Mutating a minibinder against a glyoxalase-like protein

The target is a glyoxalase-like domain-containing protein from Actinomycetes.

Target sequence: MAHQTRKTYARVLTNDLKDTVGVLRELVGRDPDFEVTFGRFDIALIGDFCVVAGTDEALDRYRGTVGPVIVADLDATVTLLEGAGAEVTVAPFEGPAGRGFLVRHPDGVEFEYVQFRPELARRVFG

Starting binder: MSEPEKIIVQLLIALHIMGFGREMSAEEAIEMFLKNNSFTEEQKEKLRKAFRKVMKELDEADQ

Backbone model:
Amino acid sequence: MAHQTRKTYARVLTNDLKDTVGVLRELVGRDPDFEVTFGRFDIALIGDFCVVAGTDEALDRYRGTVGPVIVADLDATVTLLEGAGAEVTVAPFEGPAGRGFLVRHPDGVEFEYVQFRPELARRVFG
Amino acid sequence: MSEPEKIIVQLLIALHIMGFGREMSAEEAIEMFLKNNSFTEEQKEKLRKAFRKVMKELDEADQ
Repeated sequence: MAHQTRKTYARVLTNDLKDTVGVLRELVGRDPDFEVTFGRFDIALIGDFCVVAGTDEALDRYRGTVGPVIVADLDATVTLLEGAGAEVTVAPFEGPAGRGFLVRHPDGVEFEYVQFRPELARRVFG
Repeated sequence: MSEPEKIIVQLLIALHIMGFGREMSAEEAIEMFLKNNSFTEEQKEKLRKAFRKVMKELDEADQ
């Protein structure tokens, strides 16, 4: 099951959304799918990049966490990772778009894993 | 899928991968999104309708 994750975002933290997206637009070869302001953040989804702009203080909550990694089966992912010696750092949570959890792999690196609700996954992955 | 529905889908993706679902309801999130970005009142109403439709479709697929 977990042999194939569905998609991995590279979260890119920046103090300047326009500058960062400008470079990524050239690299990816197309415009962002989504670019908005939300609270303390400006956010752009472009290709496999999740660009998050804000102050250094606002961005601190995302530093040091790899991903997010989109999986098809969150519970199976938890079981697999715990069996490999990983330690869940934020227990599975629910939100309007699906579920997620944070986990420290045995090597000490923290990852974010998420699962979309079925219809959302269908729209994203087809 | 209509353009307002595509916007709502992208908003839900972004909010989920940023972890905001732990901090606010979907209803709170749509209103913050509408407040934080430049939309006319007509556009806001189209986005609210799209939000309700998309959320209903997500609920139906969950069974």

All structures and binding changes here are computed predictions, with nothing measured in the lab.

Step 1. Is any binding penalty predicted from the binder mutations I17V+N37S+D62S?

Result: Yes, a predicted penalty, so the starting design remains the running best. In the binder's first helix, V17 keeps target Y9, C50 and P68 but no longer reaches F116. Binder loop residue 37 loses its hydrogen bond to the backbone of target T37, and residue 62, in the third helix, loses its salt bridge to target R117. Each shorter side chain gives something up, so any could contribute.

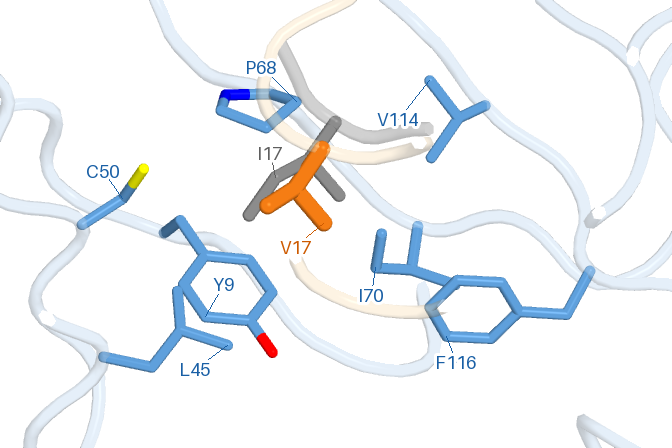
I17V near target Y9, C50, P68 and F116, with the old side chain gray, the new one orange and target residues blue. Only one of the repeated predictions is pictured each time, with dashes for its possible hydrogen bonds; the discussion ignores those that don't recur across predictions.

Step 2. Does L11I+H16F strengthen the binder's modelled hold on the target?

Result: No, predicted binding gets weaker, and the pair is dropped. Both mutations lie in the first helix. Binder I11 keeps target F34 but loses F38. Binder F16 still lies along target A97, G98 and R99, but its ring cannot make histidine's hydrogen bonds to the backbone of target R99 and Q115, and it also loses target F116. Either mutation could explain the decline.

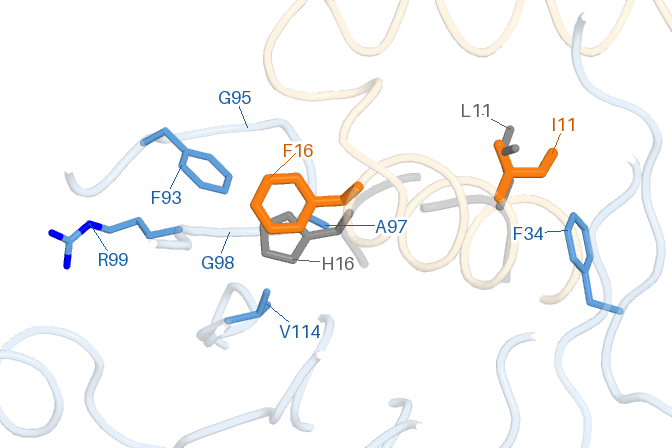
L11I+H16F with target F34, F93, A97, R99 and V114.

Step 3. What is the expected affinity change for the G19K+F33Y variant?

Result: A large predicted decrease, and neither mutation is kept. Binder G19 sits in a loop, grazing target R61 and E112, while F33 in the second helix rests against target V36 and F38. The variant cannot be placed reliably, so contacts offer no explanation. The loop may need glycine's flexibility, or tyrosine's hydroxyl may suit the nonpolar patch poorly.

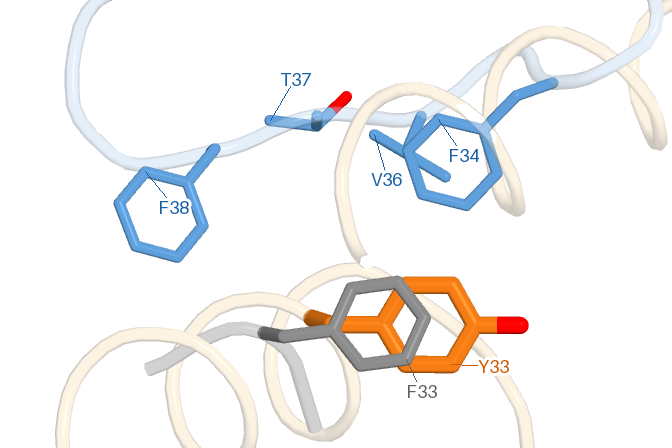
F33Y near target F34, V36 and F38, with the variant overlaid on the earlier design's pose.

Step 4. Imagine a binder that differs from the running best only by N36Q+L58I. How would its predicted affinity compare?

Result: Higher predicted affinity, making this the running best. In the second helix, Q36 keeps the contact with target T37 and the hydrogen bond to the target G39 backbone, and its longer side chain also reaches target F38. In the third helix, I58 meets target R117 and E119 as leucine did. Binder E5 gains a salt bridge to target R123. The added contacts plausibly help, though neither mutation is tested alone.

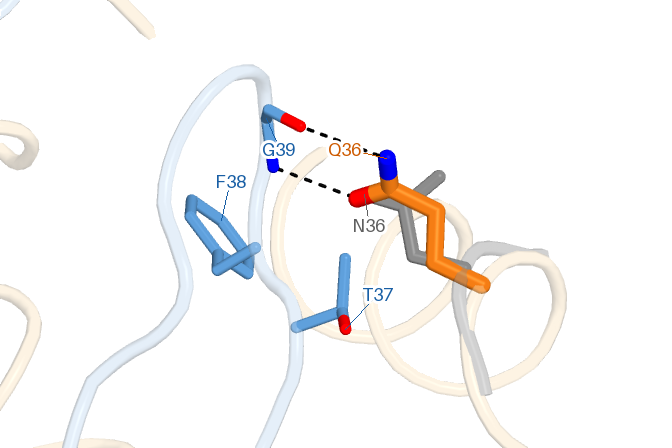
N36Q beside target T37, F38 and G39.

Step 5. Could you advise whether L11V+F33T weakens or strengthens the predicted grip?

Result: Neither, the predicted grip is essentially unchanged, and the running best stands. Binder V11 keeps only target F34, and T33 merely brushes target V36 and F38. Binder A14 and L15 also lose contact with target F34 and F38, respectively. The contacts do not explain why shedding this much nonpolar packing costs so little.

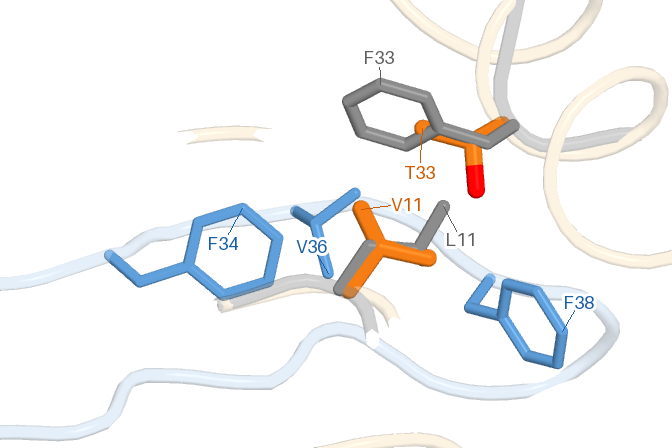
L11V+F33T with target F34, V36 and F38.

Step 6. Would I7L+I58H+D62N tighten or loosen the modelled grip?

Result: Loosen it greatly, by prediction, so all three are discarded. Binder position 7, in the first helix, hardly meets target F34 either way. H58 hydrogen-bonds to target R117 but loses target E119, and neutral N62 gives up the salt bridge to that arginine. Several first-helix contacts go too. As in step 1, removing the charge at binder 62 accompanies a decline, suggesting that it matters.

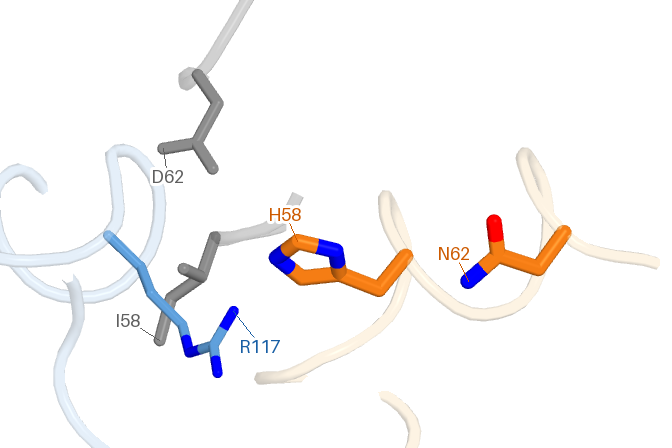
I58H+D62N beside target R117, with the old binder overlaid on the new pose.

Step 7. Any predicted binding penalty from E23Q+A26Y?

Result: None predicted, and no bonus either, so the pair is left behind. Binder loop residue 23 loses its salt bridge to target R61. In the second helix, Y26 covers target A97 as well as P96, which alanine already touched. The extra surface may offset the lost charge pair, or both changes may matter little.

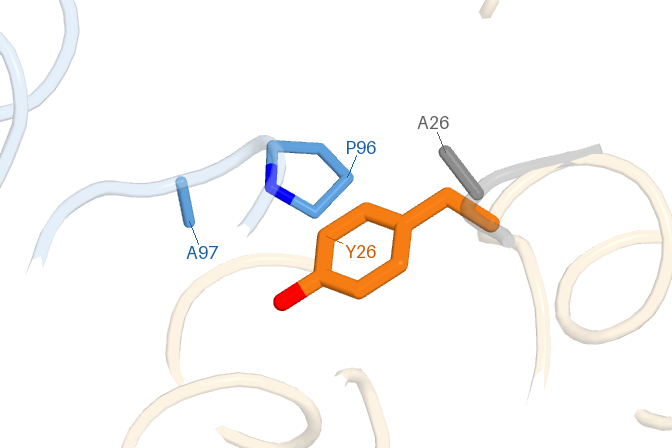
A26Y beside target P96 and A97.

Step 8. Does V9W+M24W strengthen the binder's computed hold?

Result: No, predicted binding weakens, and the running best stays. First-helix V9 only skims target L120 and R123, whereas W9 lies against both and target E119. Loop residue W24 meets target F38 as methionine did. Despite some gains elsewhere, binder M1 and E5 lose target R123, and binder L11 loses target F38. The bulky rings may make their contacts at the expense of others.

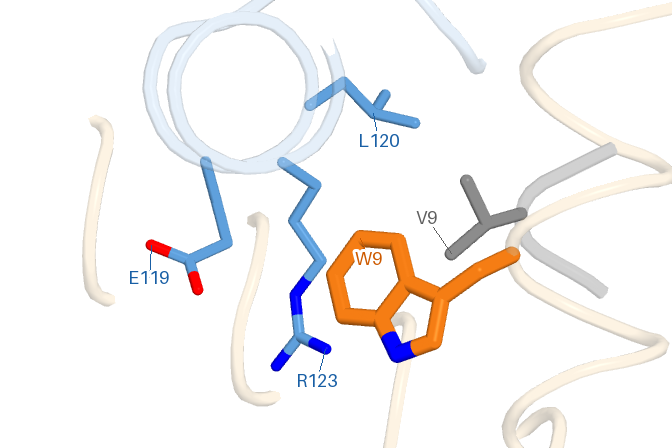
V9W with target E119, L120 and R123.

Step 9. What affinity change is expected for I13V+D62E?

Result: A predicted increase, and both mutations join the running best. In the first helix, the smaller V13 keeps target F116 but lets go of L45 and V124. Binder E62 preserves the salt bridge to target R117 and, being one carbon longer, also touches target P118. Extra reach with the same charge is a plausible benefit, but the two mutations are not separated.

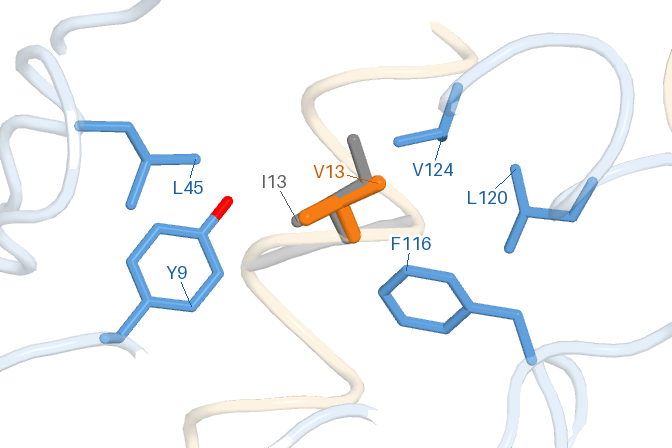
I13V among target L45, F116, L120 and V124.

Step 10. Suppose the running best changes only by I17S+N37D. How would its modelled affinity compare?

Result: Much lower predicted affinity, so neither is kept. Binder I17 fills a largely nonpolar pocket of target Y9, C50, P68 and F116, with its backbone hydrogen-bonded to target R11. Small, polar serine scarcely engages this site. Binder D37 loses the bond to the target T37 backbone, perhaps because aspartate lacks asparagine's side-chain donor. Both positions also changed in step 1, so their shares remain unclear.

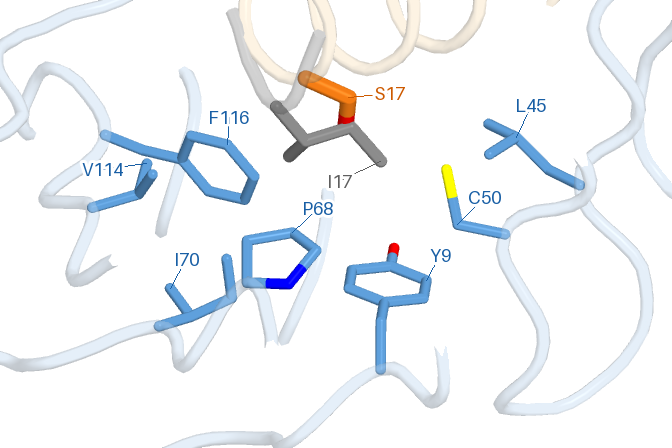
I17S among target Y9, C50, P68 and F116.

Step 11. Can you say whether M1L+I58V weakens or strengthens the computed grip?

Result: It weakens the predicted grip, and the pair is set aside. At the binder's N-terminus, L1 still touches target R123, and V58 still meets target R117 and E119. Valine may fill its space less fully, but the unchanged contacts do not explain the outcome.

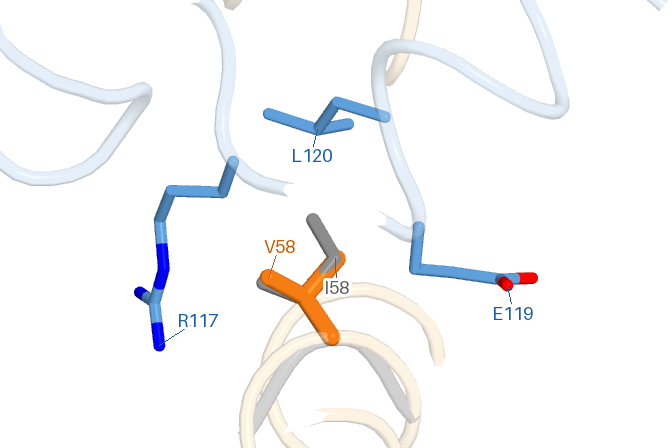
I58V near target R117, E119 and L120.

Step 12. Would G21A+F33M+M55Q tighten or loosen the predicted grip?

Result: The modelled grip loosens sharply, leaving the running best in place. Binder loop residue 21 stays at the fringe of target E94, G95 and P96. M33 keeps phenylalanine's partners, target F34, V36 and F38, and third-helix residue 55 remains peripheral. Binder H16 loses its bond to the target Q115 backbone. These modest shifts hardly explain so large a drop, though alanine might strain a loop shaped around glycine.

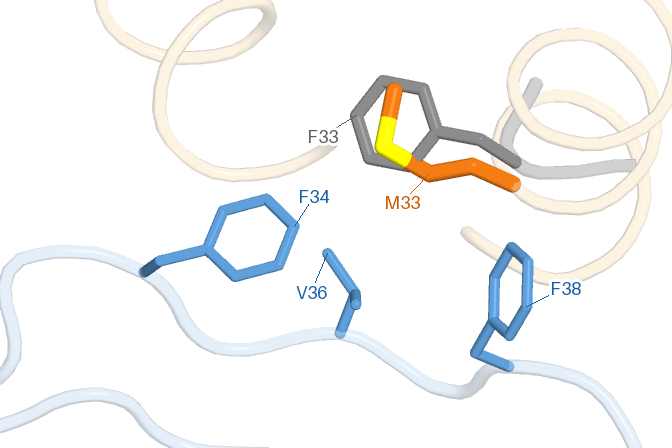
F33M with target F34, V36 and F38.

Step 13. Is a binding penalty expected from Q10H+I58L?

Result: No predicted penalty and no bonus, so neither is adopted. In the first helix, H10 adds target D33 to the existing F34 contact. Binder L58 keeps target R117 and E119 and adds L120. Leucine's apparently harmless return hints that N36Q mattered more in step 4, although Q10H could mask a cost.

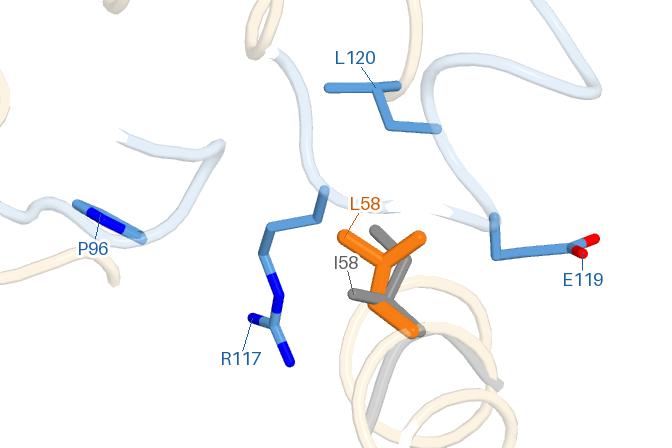
I58L near target P96, R117, E119 and L120.

Step 14. Does E5Y+E23R strengthen the modelled hold on the target?

Result: No, predicted binding becomes far weaker, and both are dropped. In the running best, first-helix E5 only grazes target R123, while E23 forms a salt bridge with target R61. Arginine at binder 23 would bring two positive charges together, which may be harsher than the neutral glutamine of step 7. This is tentative, since E5Y comes along and the variant's placement is uncertain.

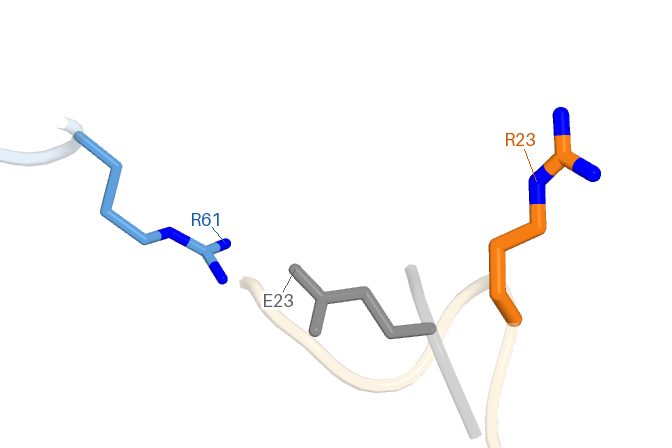
E23R and target R61, with the variant overlaid on the earlier design's pose.

Step 15. What is the expected affinity change for A14V+H16A+F33M?

Result: An increase is predicted, and this becomes the running best. In the first helix, V14 extends beyond target F34 to I43 and L45, a nonpolar surface suited to its extra methyl groups. A16 keeps target A97 and F116 but gives up histidine's hydrogen bonds, so these appear dispensable here. M33 touches only target V36, and binder L11 shifts from target F34 to F38. Better seating of the first helix may explain the gain. F33M also appears in step 12's decline, a reminder that a group's outcome cannot be assigned to each member.

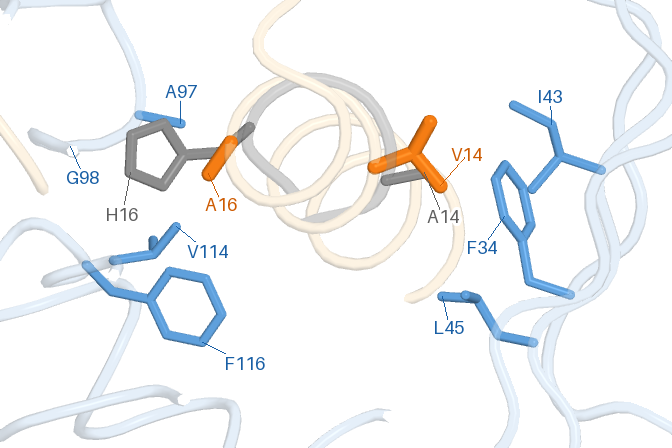
A14V+H16A with target F34, I43, L45, A97 and F116.

Step 16. Imagine the running best with only M32Q+Q36E added. How would its predicted affinity compare?

Result: Comparable predicted affinity, and the running best is unchanged. In the second helix, Q32 lies against target F38 as methionine did. E36 retains the hydrogen bond to the target G39 backbone but loses its packing with target T37 and F38, while binder V13 gains target L45. The bond survives with asparagine, glutamine and glutamate, and the packing gained in step 4 seems optional here.

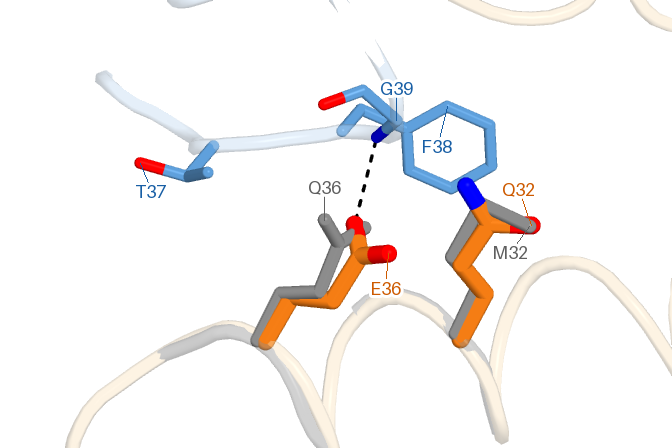
M32Q+Q36E beside target T37, F38 and G39.

Step 17. Could you advise whether I17R+M24Q+N37H weakens or strengthens the modelled grip?

Result: It greatly weakens the predicted grip, and none is kept. The mutations replace the binder's pocket-filling I17, the M24 that meets target F38, and the N37 that bonds to target T37. No dependable arrangement emerges, so the new contacts are unknown. A long, charged arginine probably fits the nonpolar pocket poorly, though all three may contribute.

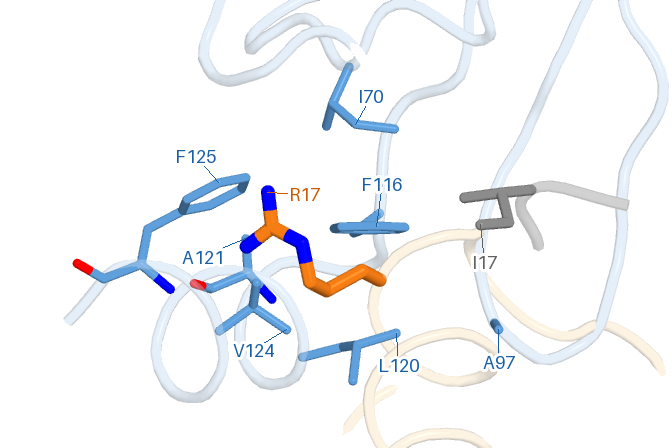
I17R with target I70, A97, F116, L120 and V124, the variant overlaid on the earlier design's pose.

Step 18. Would L12V+M33Y+N37Q tighten or loosen the computed grip?

Result: Loosen it, the prediction says, so the running best holds. First-helix V12 keeps target A97 and L120, and Y33 adds target F38 to V36. Q37 still hydrogen-bonds to the target T37 backbone but no longer nestles against that residue. Glutamine may be too long here, or tyrosine unwelcome, as step 3 also hints. The contacts do not settle which.

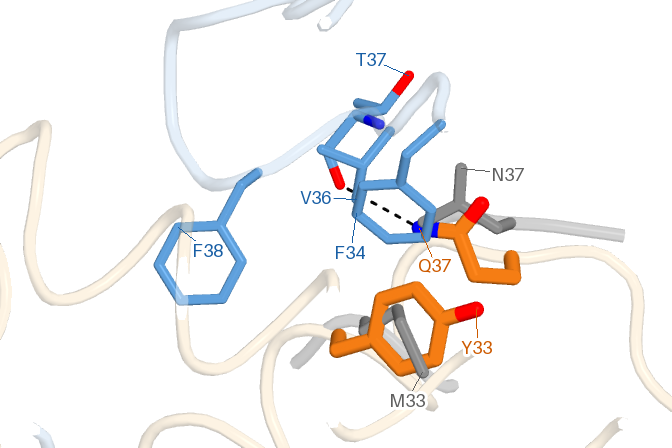
M33Y+N37Q with target F34, V36, T37 and F38.

Step 19. Any predicted penalty from Q10N+V13I+M32Q?

Result: None predicted, nor any bonus, and the mutations are not carried forward. Binder N10 keeps target F34, adds L45 and hydrogen-bonds to the target D33 backbone. I13 regains target L45 and V124, while Q32 keeps target F38. More contacts need not mean tighter predicted binding, and binder position 13 seems to accept either valine or isoleucine.

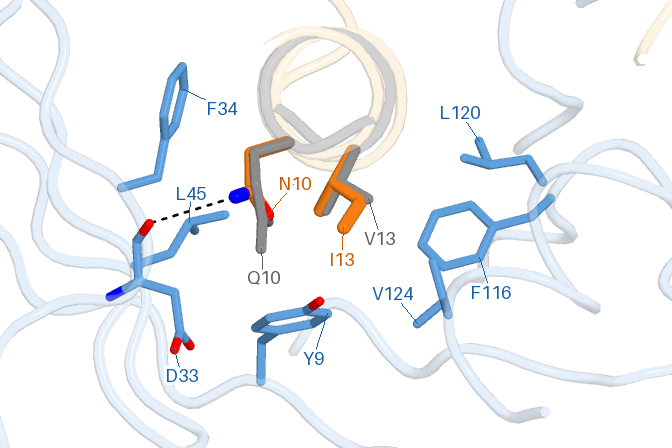
Q10N+V13I with target D33, F34, L45, F116 and V124.

The best design overall comes from step 15 and carries I13V+A14V+H16A+F33M+N36Q+L58I+D62E. It is predicted to bind far better than the start, with a confidently modelled interface.

Final binder: MSEPEKIIVQLLVVLAIMGFGREMSAEEAIEMMLKQNSFTEEQKEKLRKAFRKVMKEIDEAEQ

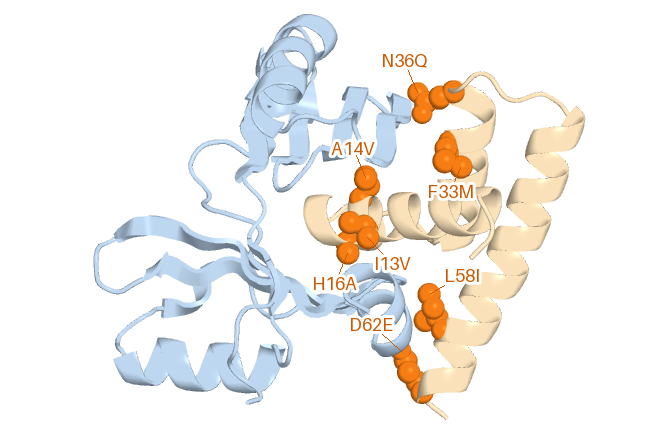
The final complex, with the target pale blue, the binder pale orange and side chains that differ from the start as orange spheres.

The predictions favor a nonpolar face on the binder's first helix: isoleucine at 17 in the pocket of target Y9, C50, P68 and F116, valine or isoleucine at 13, and valine at 14 against target F34, I43 and L45, together with alanine at 16. Binder M18 and F20 extend this face toward target V52, Y62, F38 and F41, though neither is varied.

Around that core, they favor asparagine at binder 37 and a hydrogen-bonding residue such as glutamine at 36 for the target backbone at T37 and G39. They also favor isoleucine or leucine at binder 58, an acidic residue at 62 for target R117, and glutamate, or perhaps glutamine, at 23 near target R61.

Changes to avoid, judging by the predicted declines, include smaller or charged residues at binder 17, replacing N37, arginine at 23, tyrosine at 33, neutralizing 62, paired tryptophans at 9 and 24, and replacing the loop glycines at 19 and 21. Because every step combines mutations, each of these preferences is an inference.